# Substitutions in a minibinder against a SnoaL-like protein

A tryptophan, with its broad aromatic ring, lies on a strand of the target, a SnoaL-like domain-containing protein from Sphingomonas. The site runs from there across neighboring strands to a loop.

Target sequence: MTASTTEGSRAFIAEAFAKWARGEGDVFSLLADDVVWHITGNDPAVSRTHRSRQALLDAAAVPLRERLAAPLKPEVKHIWADGDDVIVQWDGTAPFPDGTQYRNTYLWILTVCGSRIVEVTAFLDIPTFKAALARPRP

Starting sequence of the 70-residue binder: QDISNMTNKEALAGFKKNFPILIGLNEQVYAIFDAGKDKEKAGKARIAELEAQMKPIREEIDKYLAVLLN

Computed backbone of the complex, before any changes:
């Protein structure tokens, strides 16, 4: 039996989201270098599997961040765990430069190994995400 | 599978069993798109075959997601 338990996994992720919400880093810094990240849905332009932290950052997190006037702020709605797996339902908000808001609803299923996230399955509103990416880059 | 009494733990286990299979099939569909062959007769036929295999798996996964999102 490992030291990592259901409560340990839940608490690790809950604290990561709390720190992210306070502007003290983000959850992406906890990804393993070789994380497997599934963006779900049926859109071949975005609904892909990325097999490294850098691939995910380049495909999704960085392009979104470049369109926002401030970092995405998470609000956790529900979190529970089973062993190394953690399920987080959360809302993300951030302003665009024109003062309107990016808003999305997420469900992430994360697998924790040690102090790293090794797999994520991410559900989100794909049309909302794509609309944000279609905005001009600064 | 009947989800009326399914726990979150059971739904997560079902999801983790089925989702890699779905992803493997979907990656084959996307490879046809990436090769630019999705509008050719052979490519369309292969996509249809893969999607037919994915349908029952997606239906199973949707049951688990309904529990997990509750």
């Amino acid at each position: 039996m490992t030291a990592s338990t259901t409560e340990g996994s839940r608490a690790f992720i809950a604290e990561a989201f709390a720190k992210w919400a306070r502007g003290e880093g983000d959850v992406f810094s906890l990804l393993a270098d070789d994380v497997v990240w599934h963006i779900t849905g049926n859109d071949p332009a975005v609904s892909r599997t990325h097999r490294s932290r850098q691939a995910l950052l380049d495909a999704a997190a960085v392009p979104l961040r470049e369109r926002l006037a401030a970092p995405l702020k998470p609000e956790v709605k529900h979190i529970w765990a089973d062993g190394d797996d953690v399920i987080v339902q959360w809302d993300g908000t951030a302003p665009f430069p024109d003062g309107t808001q990016y808003r999305n609803t997420y469900l992430w299923i994360l697998t924790v190994c040690g102090s790293r996230i090794v797999e994520v399955t991410a559900f989100l509103d794909i049309p909302t995400f794509k609309a944000a990416l279609a905005r001009p880059r600064p | 599978q009947d989800i009326s009494n399914m726990t979150n733990k059971e739904a997560l286990a079902g999801f983790k069993k089925n989702f890699p299979i779905l992803i493997g099939l979907n990656e084959q569909v996307y490879a046809i798109f990436d090769a630019g062959k999705d509008k050719e007769k052979a490519g369309k036929a292969r996509i249809a075959e893969l999607e037919a295999q994915m349908k029952p798996i997606r239906e199973e996964i949707d049951k688990y997601l309904a529990v997990l999102l509750n």

The binder's first helix stretches from the target's Trp80 to the loop around Pro44, while its second covers Leu107 and Phe123. All structures and outcomes here are computed predictions, not laboratory measurements. Each trial modifies the reference, the best design so far, and is compared with it. Substitutions are kept only when they produce a new reference.

## N8K

What does a lysine do early in the first helix? N8K comes out ahead in the prediction and enters the reference. The binder's Lys8 rests against the target's Trp80, as Asn8 did. A longer, positively charged side chain may suit the aromatic ring better, though the contact partner is unchanged.

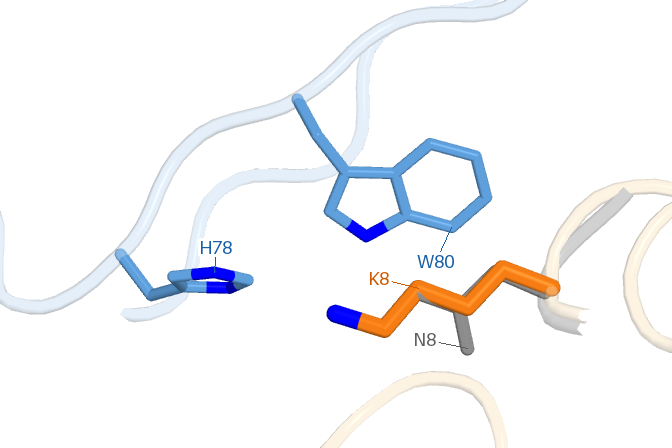
N8K beside the target's His78 and Trp80, with the old side chain in gray, the new one in orange and target residues in blue. Here and below, any dashes link polar atoms that lie close in one sampled model; the description keeps to bonds found in a majority of the models.

## F15Y/F33E

What if two first-helix phenylalanines become more polar? Predicted binding is reduced. Tyr15 retains the packing against the target's Ile109, Thr121 and Phe123 and adds a hydrogen bond to Thr121. Glu33, however, only grazes the target's Pro44, which Phe33 covered, and the binder's Leu12 leaves the target's Asp85. Either substitution could be responsible.

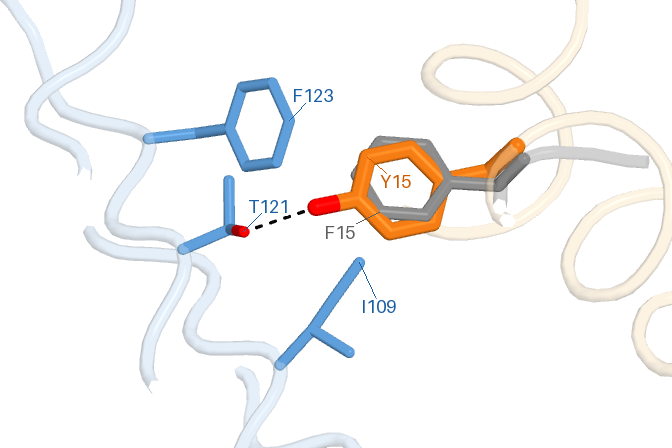
F15Y among the target's Ile109, Thr121 and Phe123.

## E27K

How does a charge reversal midway along the first helix fare? E27K brings a large predicted loss. The binder's Glu27 formed a salt bridge with the target's Arg51, and the variant cannot be placed with confidence. Lysine presumably replaces that attraction with repulsion.

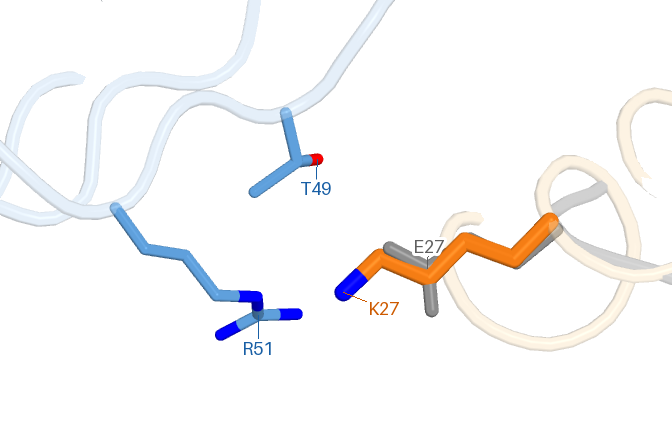
E27K laid onto the earlier design's pose, near the target's Thr49 and Arg51.

## F19V/R58K

What comes of a shorter side chain on each helix? The pair scores below the reference. The binder's Phe19 lay across the target's His38, Thr40 and Thr121, whereas Val19 scarcely reaches Thr121. On the second helix, Lys58 loses the hydrogen bond Arg58 made to the target's Asn42. Both contacts thin out, so their effects cannot be separated.

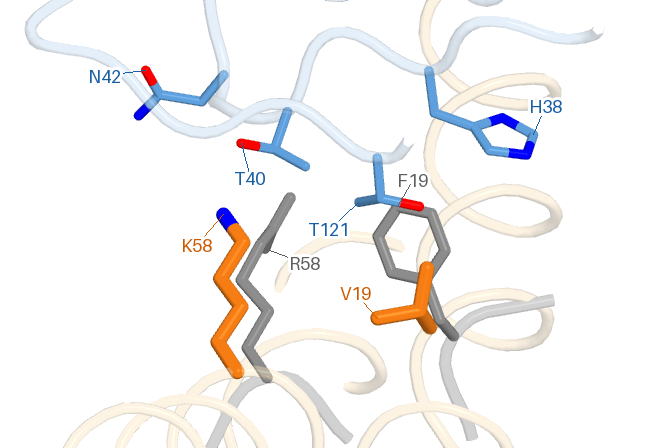
F19V and R58K with the target's His38, Thr40, Asn42 and Thr121.

## F19R/I23K/L69F

What about two positive charges on the first helix and a ring on the second? This variant falls far behind in the prediction, with no reliable pose. The binder's Phe19 and Ile23 both leaned on the target's His38, and Leu69 on its Gln89 and Leu107. Charging a packed surface is plausibly costly, but Phe69 could also crowd its neighbors.

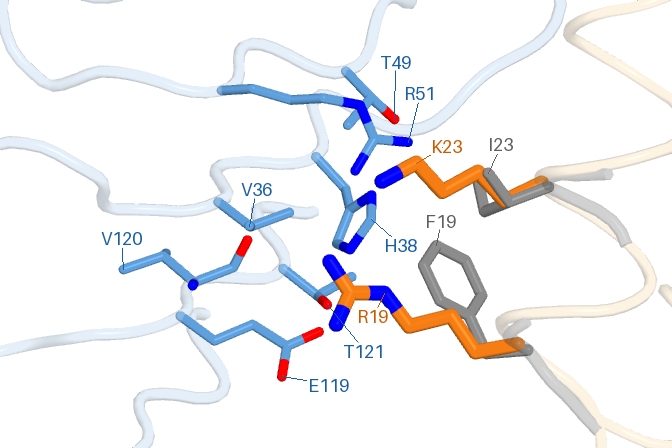
F19R and I23K laid onto the earlier design's pose, near the target's His38, Arg51 and Thr121.

## K8R/D34S/L65I

Do three substitutions spread across both helices shift the result? Predicted binding is essentially unchanged. Arg8 stays on the target's Trp80, and Ile65 adds Leu107 to the Phe123 contact that Leu65 had. Ser34 gives up Asp34's salt bridge to the target's Arg48. Around the loop, the binder's Asn26 and Arg58 gain contacts while Tyr30 leaves Pro44. That bridge may be dispensable, or its loss may be offset.

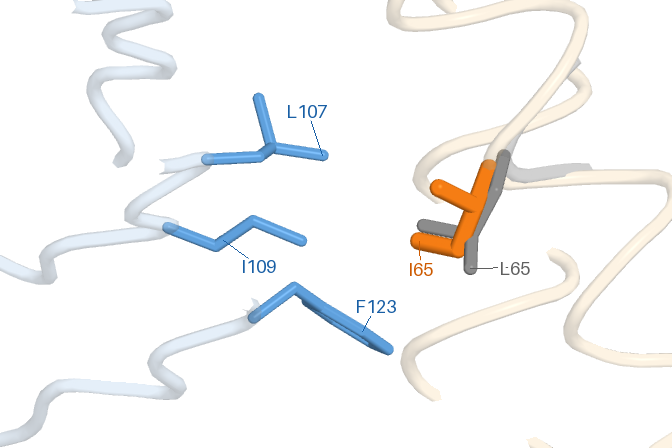
L65I beside the target's Leu107, Ile109 and Phe123.

## F19W/I23V/F33Y

What happens when two rings grow and an isoleucine shrinks? The variant scores about level with the reference. Trp19 covers the target's His38, Thr40 and Thr121 and hydrogen-bonds to Thr121, while Val23 still meets His38. Tyr33 has no stable hold on Pro44, and the binder's Arg58 loses its hydrogen bond to Asn42. There appears to be room for a larger ring at position 19.

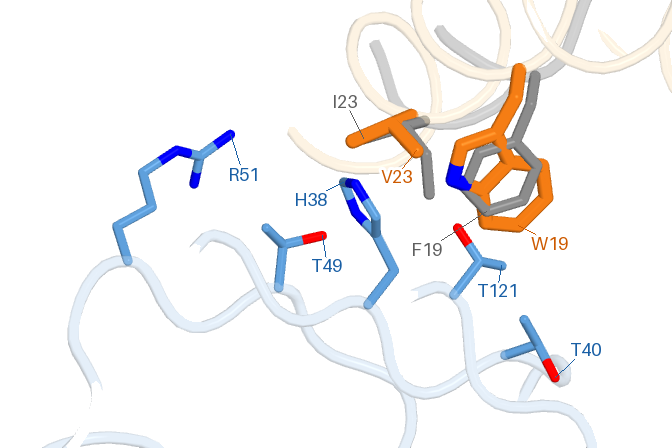
F19W and I23V near the target's His38, Thr40 and Thr121.

## E27Q

How does glutamine compare with glutamate at position 27? E27Q is far inferior by the score, and its placement is uncertain. Glutamine has nearly the same shape but cannot form the salt bridge with the target's Arg51. Together with E27K, this suggests that the negative charge itself matters.

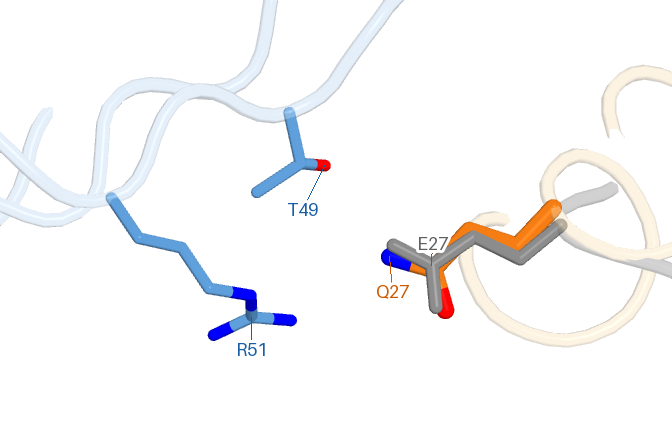
E27Q near the target's Thr49 and Arg51.

## Y30F/L68F

What does a new phenylalanine on each helix do? The result is a large predicted gain, and both join the reference. Phe30 loses tyrosine's hydrogen bond to the backbone of the target's Ser47, but keeps the packing on Asp43, Pro44, Ser47 and Arg48 and extends it to Asn42.

Near the end of the second helix, Leu68 touched the target's Trp80. Phe68 instead settles on Ile87, Leu107 and Ile109, as the binder's Leu12 lets go of Ile87. A nonpolar ring should suit this aliphatic patch, although neither substitution is tested alone.

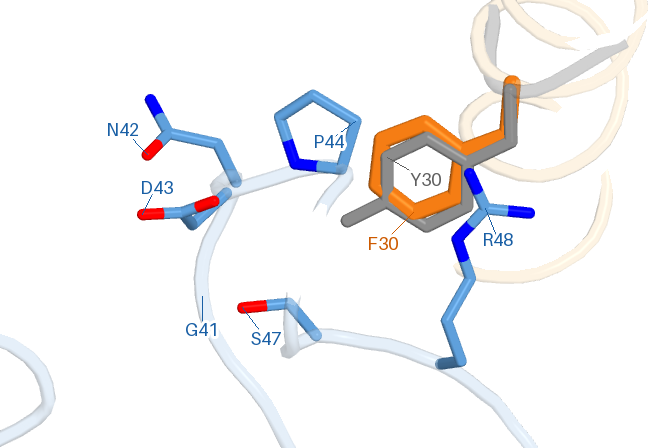
Y30F against the target's loop, including Asn42, Asp43, Pro44 and Ser47, with Arg48 alongside.

## F15R

How does arginine fare at position 15? F15R scores far below the reference. Arg15 still packs on the target's Ile109 and Thr121 and hydrogen-bonds to the latter, but the Phe123 contact disappears. The binder's Leu65 gains Leu107, while Phe30 slips off Asn42 and Asp43. A hydrogen bond probably cannot repay the cost of putting a charge on this largely hydrophobic surface.

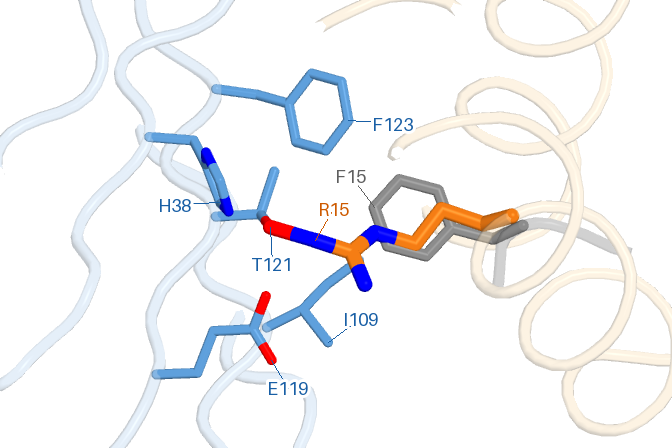
F15R near the target's Ile109, Thr121 and Phe123.

## F19Y/E27L

What follows from adding a hydroxyl at 19 and placing leucine at 27? Predicted binding is sharply reduced. Tyr19 preserves the packing on the target's His38, Thr40 and Thr121, but Leu27 makes no lasting contact. Given the earlier single substitutions at 27, the missing salt bridge to Arg51 is the likelier cause.

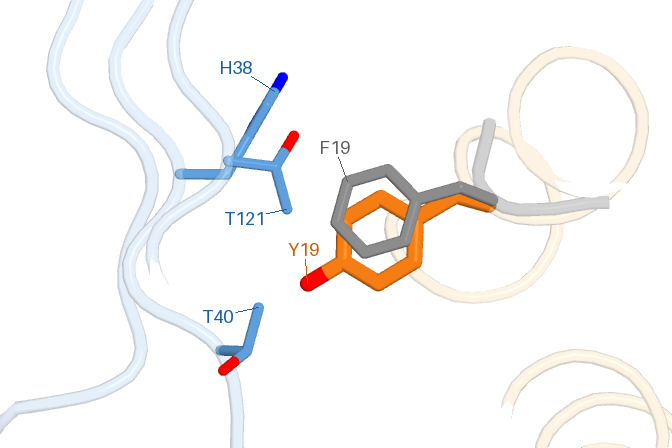
F19Y over the target's His38, Thr40 and Thr121.

## F33Y

What does a hydroxyl on the ring at position 33 change? The prediction stays about the same. The binder's Tyr33 lies against the target's Pro44 just as Phe33 did, and the hydroxyl finds no partner on the target. Either ring seems to serve.

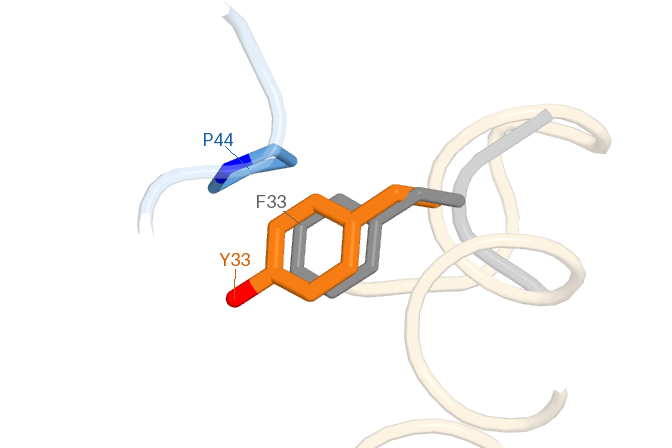
F33Y next to the target's Pro44.

## R58T/F68I/L69I

How do three beta-branched residues do on the second helix? There is no clear predicted gain or loss. Thr58 drops Arg58's faint contact with the target's Asn42, and Ile69 keeps Gln89 and Leu107. Ile68 leaves Leu107 and Ile109 but holds Ile87, packs on Trp80 and hydrogen-bonds to it through its own backbone. The binder's Leu12 also regains Ile87. Position 68 evidently need not be aromatic in this combination.

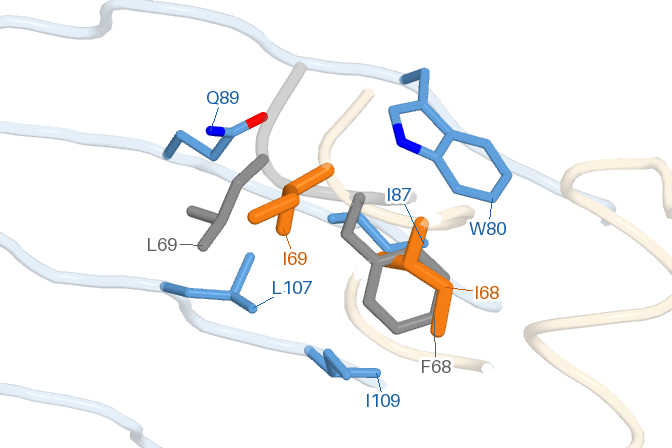
F68I and L69I with the target's Trp80, Ile87, Gln89, Leu107 and Ile109.

## K16H/F68Y

What about histidine on the first helix and tyrosine on the second? The pair comes out far behind in the prediction, without a dependable pose. Histidine, usually uncharged, is unlikely to sustain Lys16's salt bridge with the target's Asp85. Tyr68 would bring a hydroxyl to the nonpolar Ile87, Leu107 and Ile109. Either could explain the result.

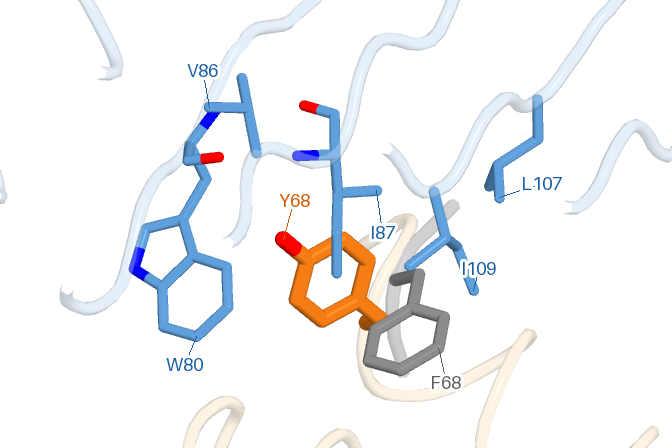
F68Y laid onto the earlier design's pose, near the target's Ile87, Leu107 and Ile109.

## K8R/L12F/F30K

Where do three substitutions along the first helix lead? They give a large predicted loss and no trustworthy placement. Lys8 had touched the target's His78 and Trp80, Leu12 its Trp80 and Asp85, and Phe30 the loop around Pro44. K8R appeared earlier in a neutral trial, so added bulk at 12 or the lost ring at 30 looks more suspect.

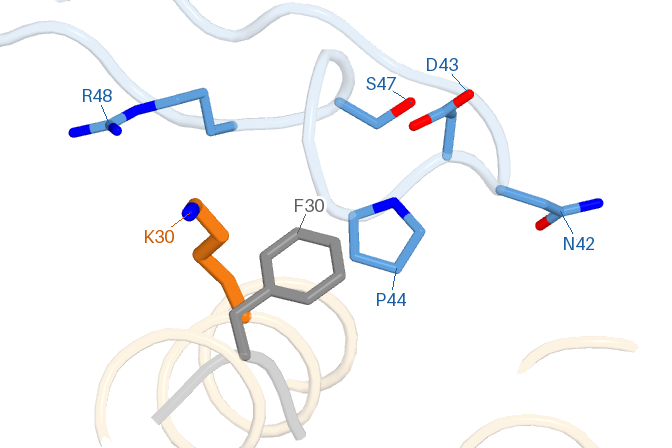
F30K near the target's Asn42, Asp43, Pro44, Ser47 and Arg48.

## L12R/L65I/L69S

What happens when three leucines are replaced? The variant is much inferior by the score. Arg12 stays on the target's Trp80 and forms salt bridges with Asp82 and Asp85, and Ile65 reaches Leu107 as well as Phe123. Ser69, however, hardly meets Gln89 and Leu107, where Leu69 packed. Lost nonpolar packing or the cost of confining arginine may outweigh the new bridges.

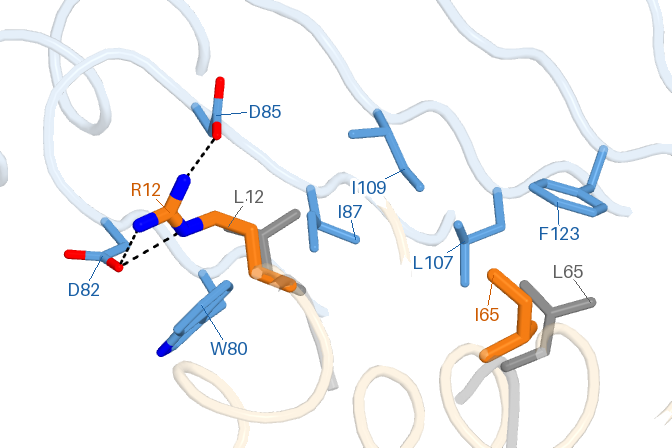
L12R and L65I with the target's Trp80, Asp82, Asp85, Leu107 and Phe123.

## L12R/F30R

And arginines at both 12 and 30? This design scores far below the reference and finds no convincing pose. Leu12's packing on the target's Trp80 and Phe30's on the loop are disturbed together, and Arg30 would bring a like charge near the target's Arg48. The individual costs remain unknown.

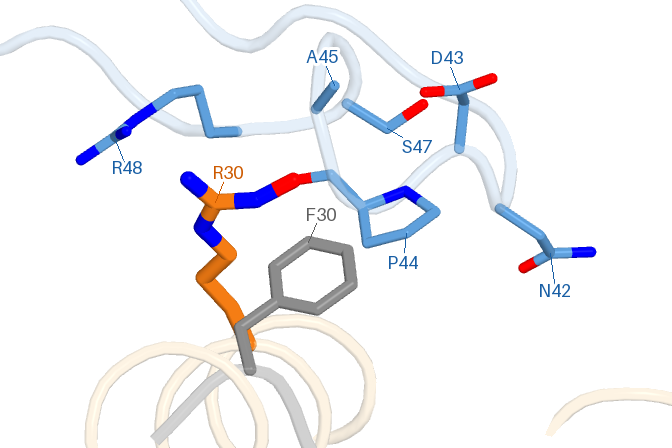
F30R near the target's Asp43, Pro44, Ser47 and Arg48.

## E27Y/F68Y

What does a tyrosine on each helix do? Predicted binding is reduced, and the binder adopts a different pose. Neither tyrosine holds a steady contact, so the salt bridge to the target's Arg51 and the packing on Ile87, Leu107 and Ile109 are both gone. The contacts do not explain why this loss is smaller than those of other substitutions at 27.

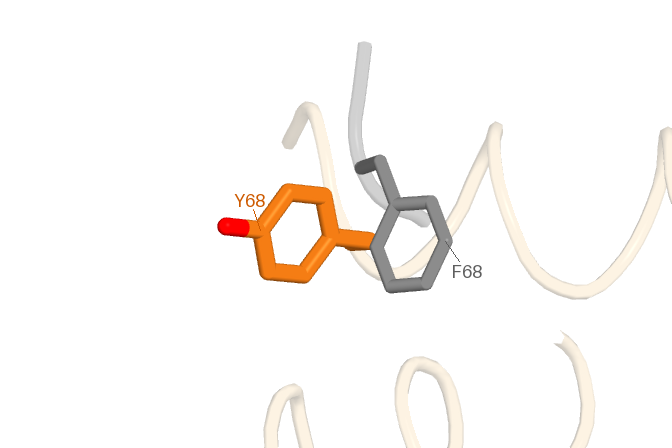
F68Y with the old binder laid onto the new pose, where no target residue is close enough to be drawn.

## I23V/N26Q/F33Y

How do three conservative substitutions on the first helix fare? Predicted binding is improved, making this the reference. Val23 and Tyr33 keep their respective contacts with the target's His38 and Pro44. Asn26 only brushed Gly41 and Ser47, but the longer Gln26 hydrogen-bonds to the Gly41 backbone and to Asn42. Its extra reach is the likeliest explanation, though N26Q is never tested alone.

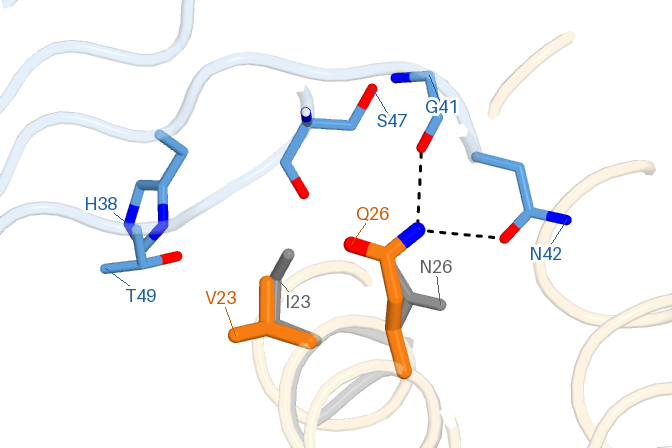
N26Q and I23V near the target's His38, Gly41, Asn42 and Ser47.

## The resulting design

The best design overall carries N8K/I23V/N26Q/Y30F/F33Y/L68F. It comes out far ahead of the start in the prediction, with a confidently modelled interface.

Final sequence: QDISNMTKKEALAGFKKNFPILVGLQEQVFAIYDAGKDKEKAGKARIAELEAQMKPIREEIDKYLAVFLN

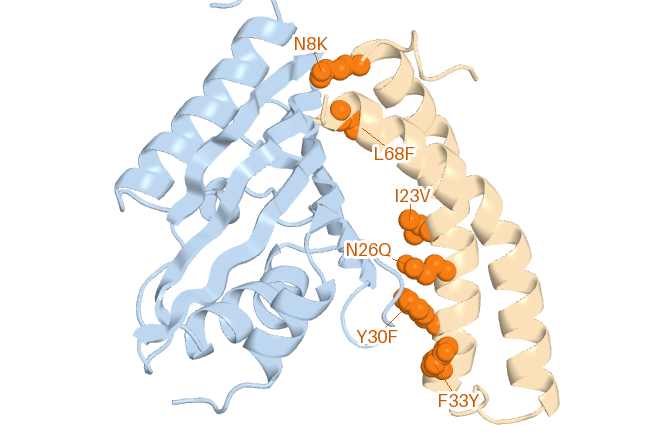
The whole final complex, with the target in pale blue, the binder in pale orange and side chains that differ from the start as orange spheres.

## What this target wants

The predictions favor a nonpolar center with specific polar contacts around it. On the target's strands, they favor the binder's Phe15 over Ile109, Thr121 and Phe123, and an aromatic residue at 19 over His38 and Thr40. Positions 65, 68 and 69 suit hydrophobic side chains, with phenylalanine or, in one combination, isoleucine at 68. Near Trp80, the preferred residues are Lys8 and Leu12.

Toward the target's loop, the predictions favor Phe30, either phenylalanine or tyrosine at 33, and probably Gln26 for its hydrogen bonds. The clearest charge preference is Glu27 opposite the target's Arg51, since every replacement tried comes out behind. The binder's Lys9 and Lys16 also pair with Asp82 and Asp85, though neither is tested alone, while Asp34 and Arg58 appear more replaceable.

The predictions argue against removing the negative charge at 27 or putting arginine at 15. With less certainty, because these substitutions come in combinations, they also disfavor positive charges at 12, 19 and 30, small residues at 19 and 69, and tyrosine at 68. Across these trials, a new hydrogen bond or salt bridge is no guarantee of a predicted gain when nonpolar packing is lost along with it.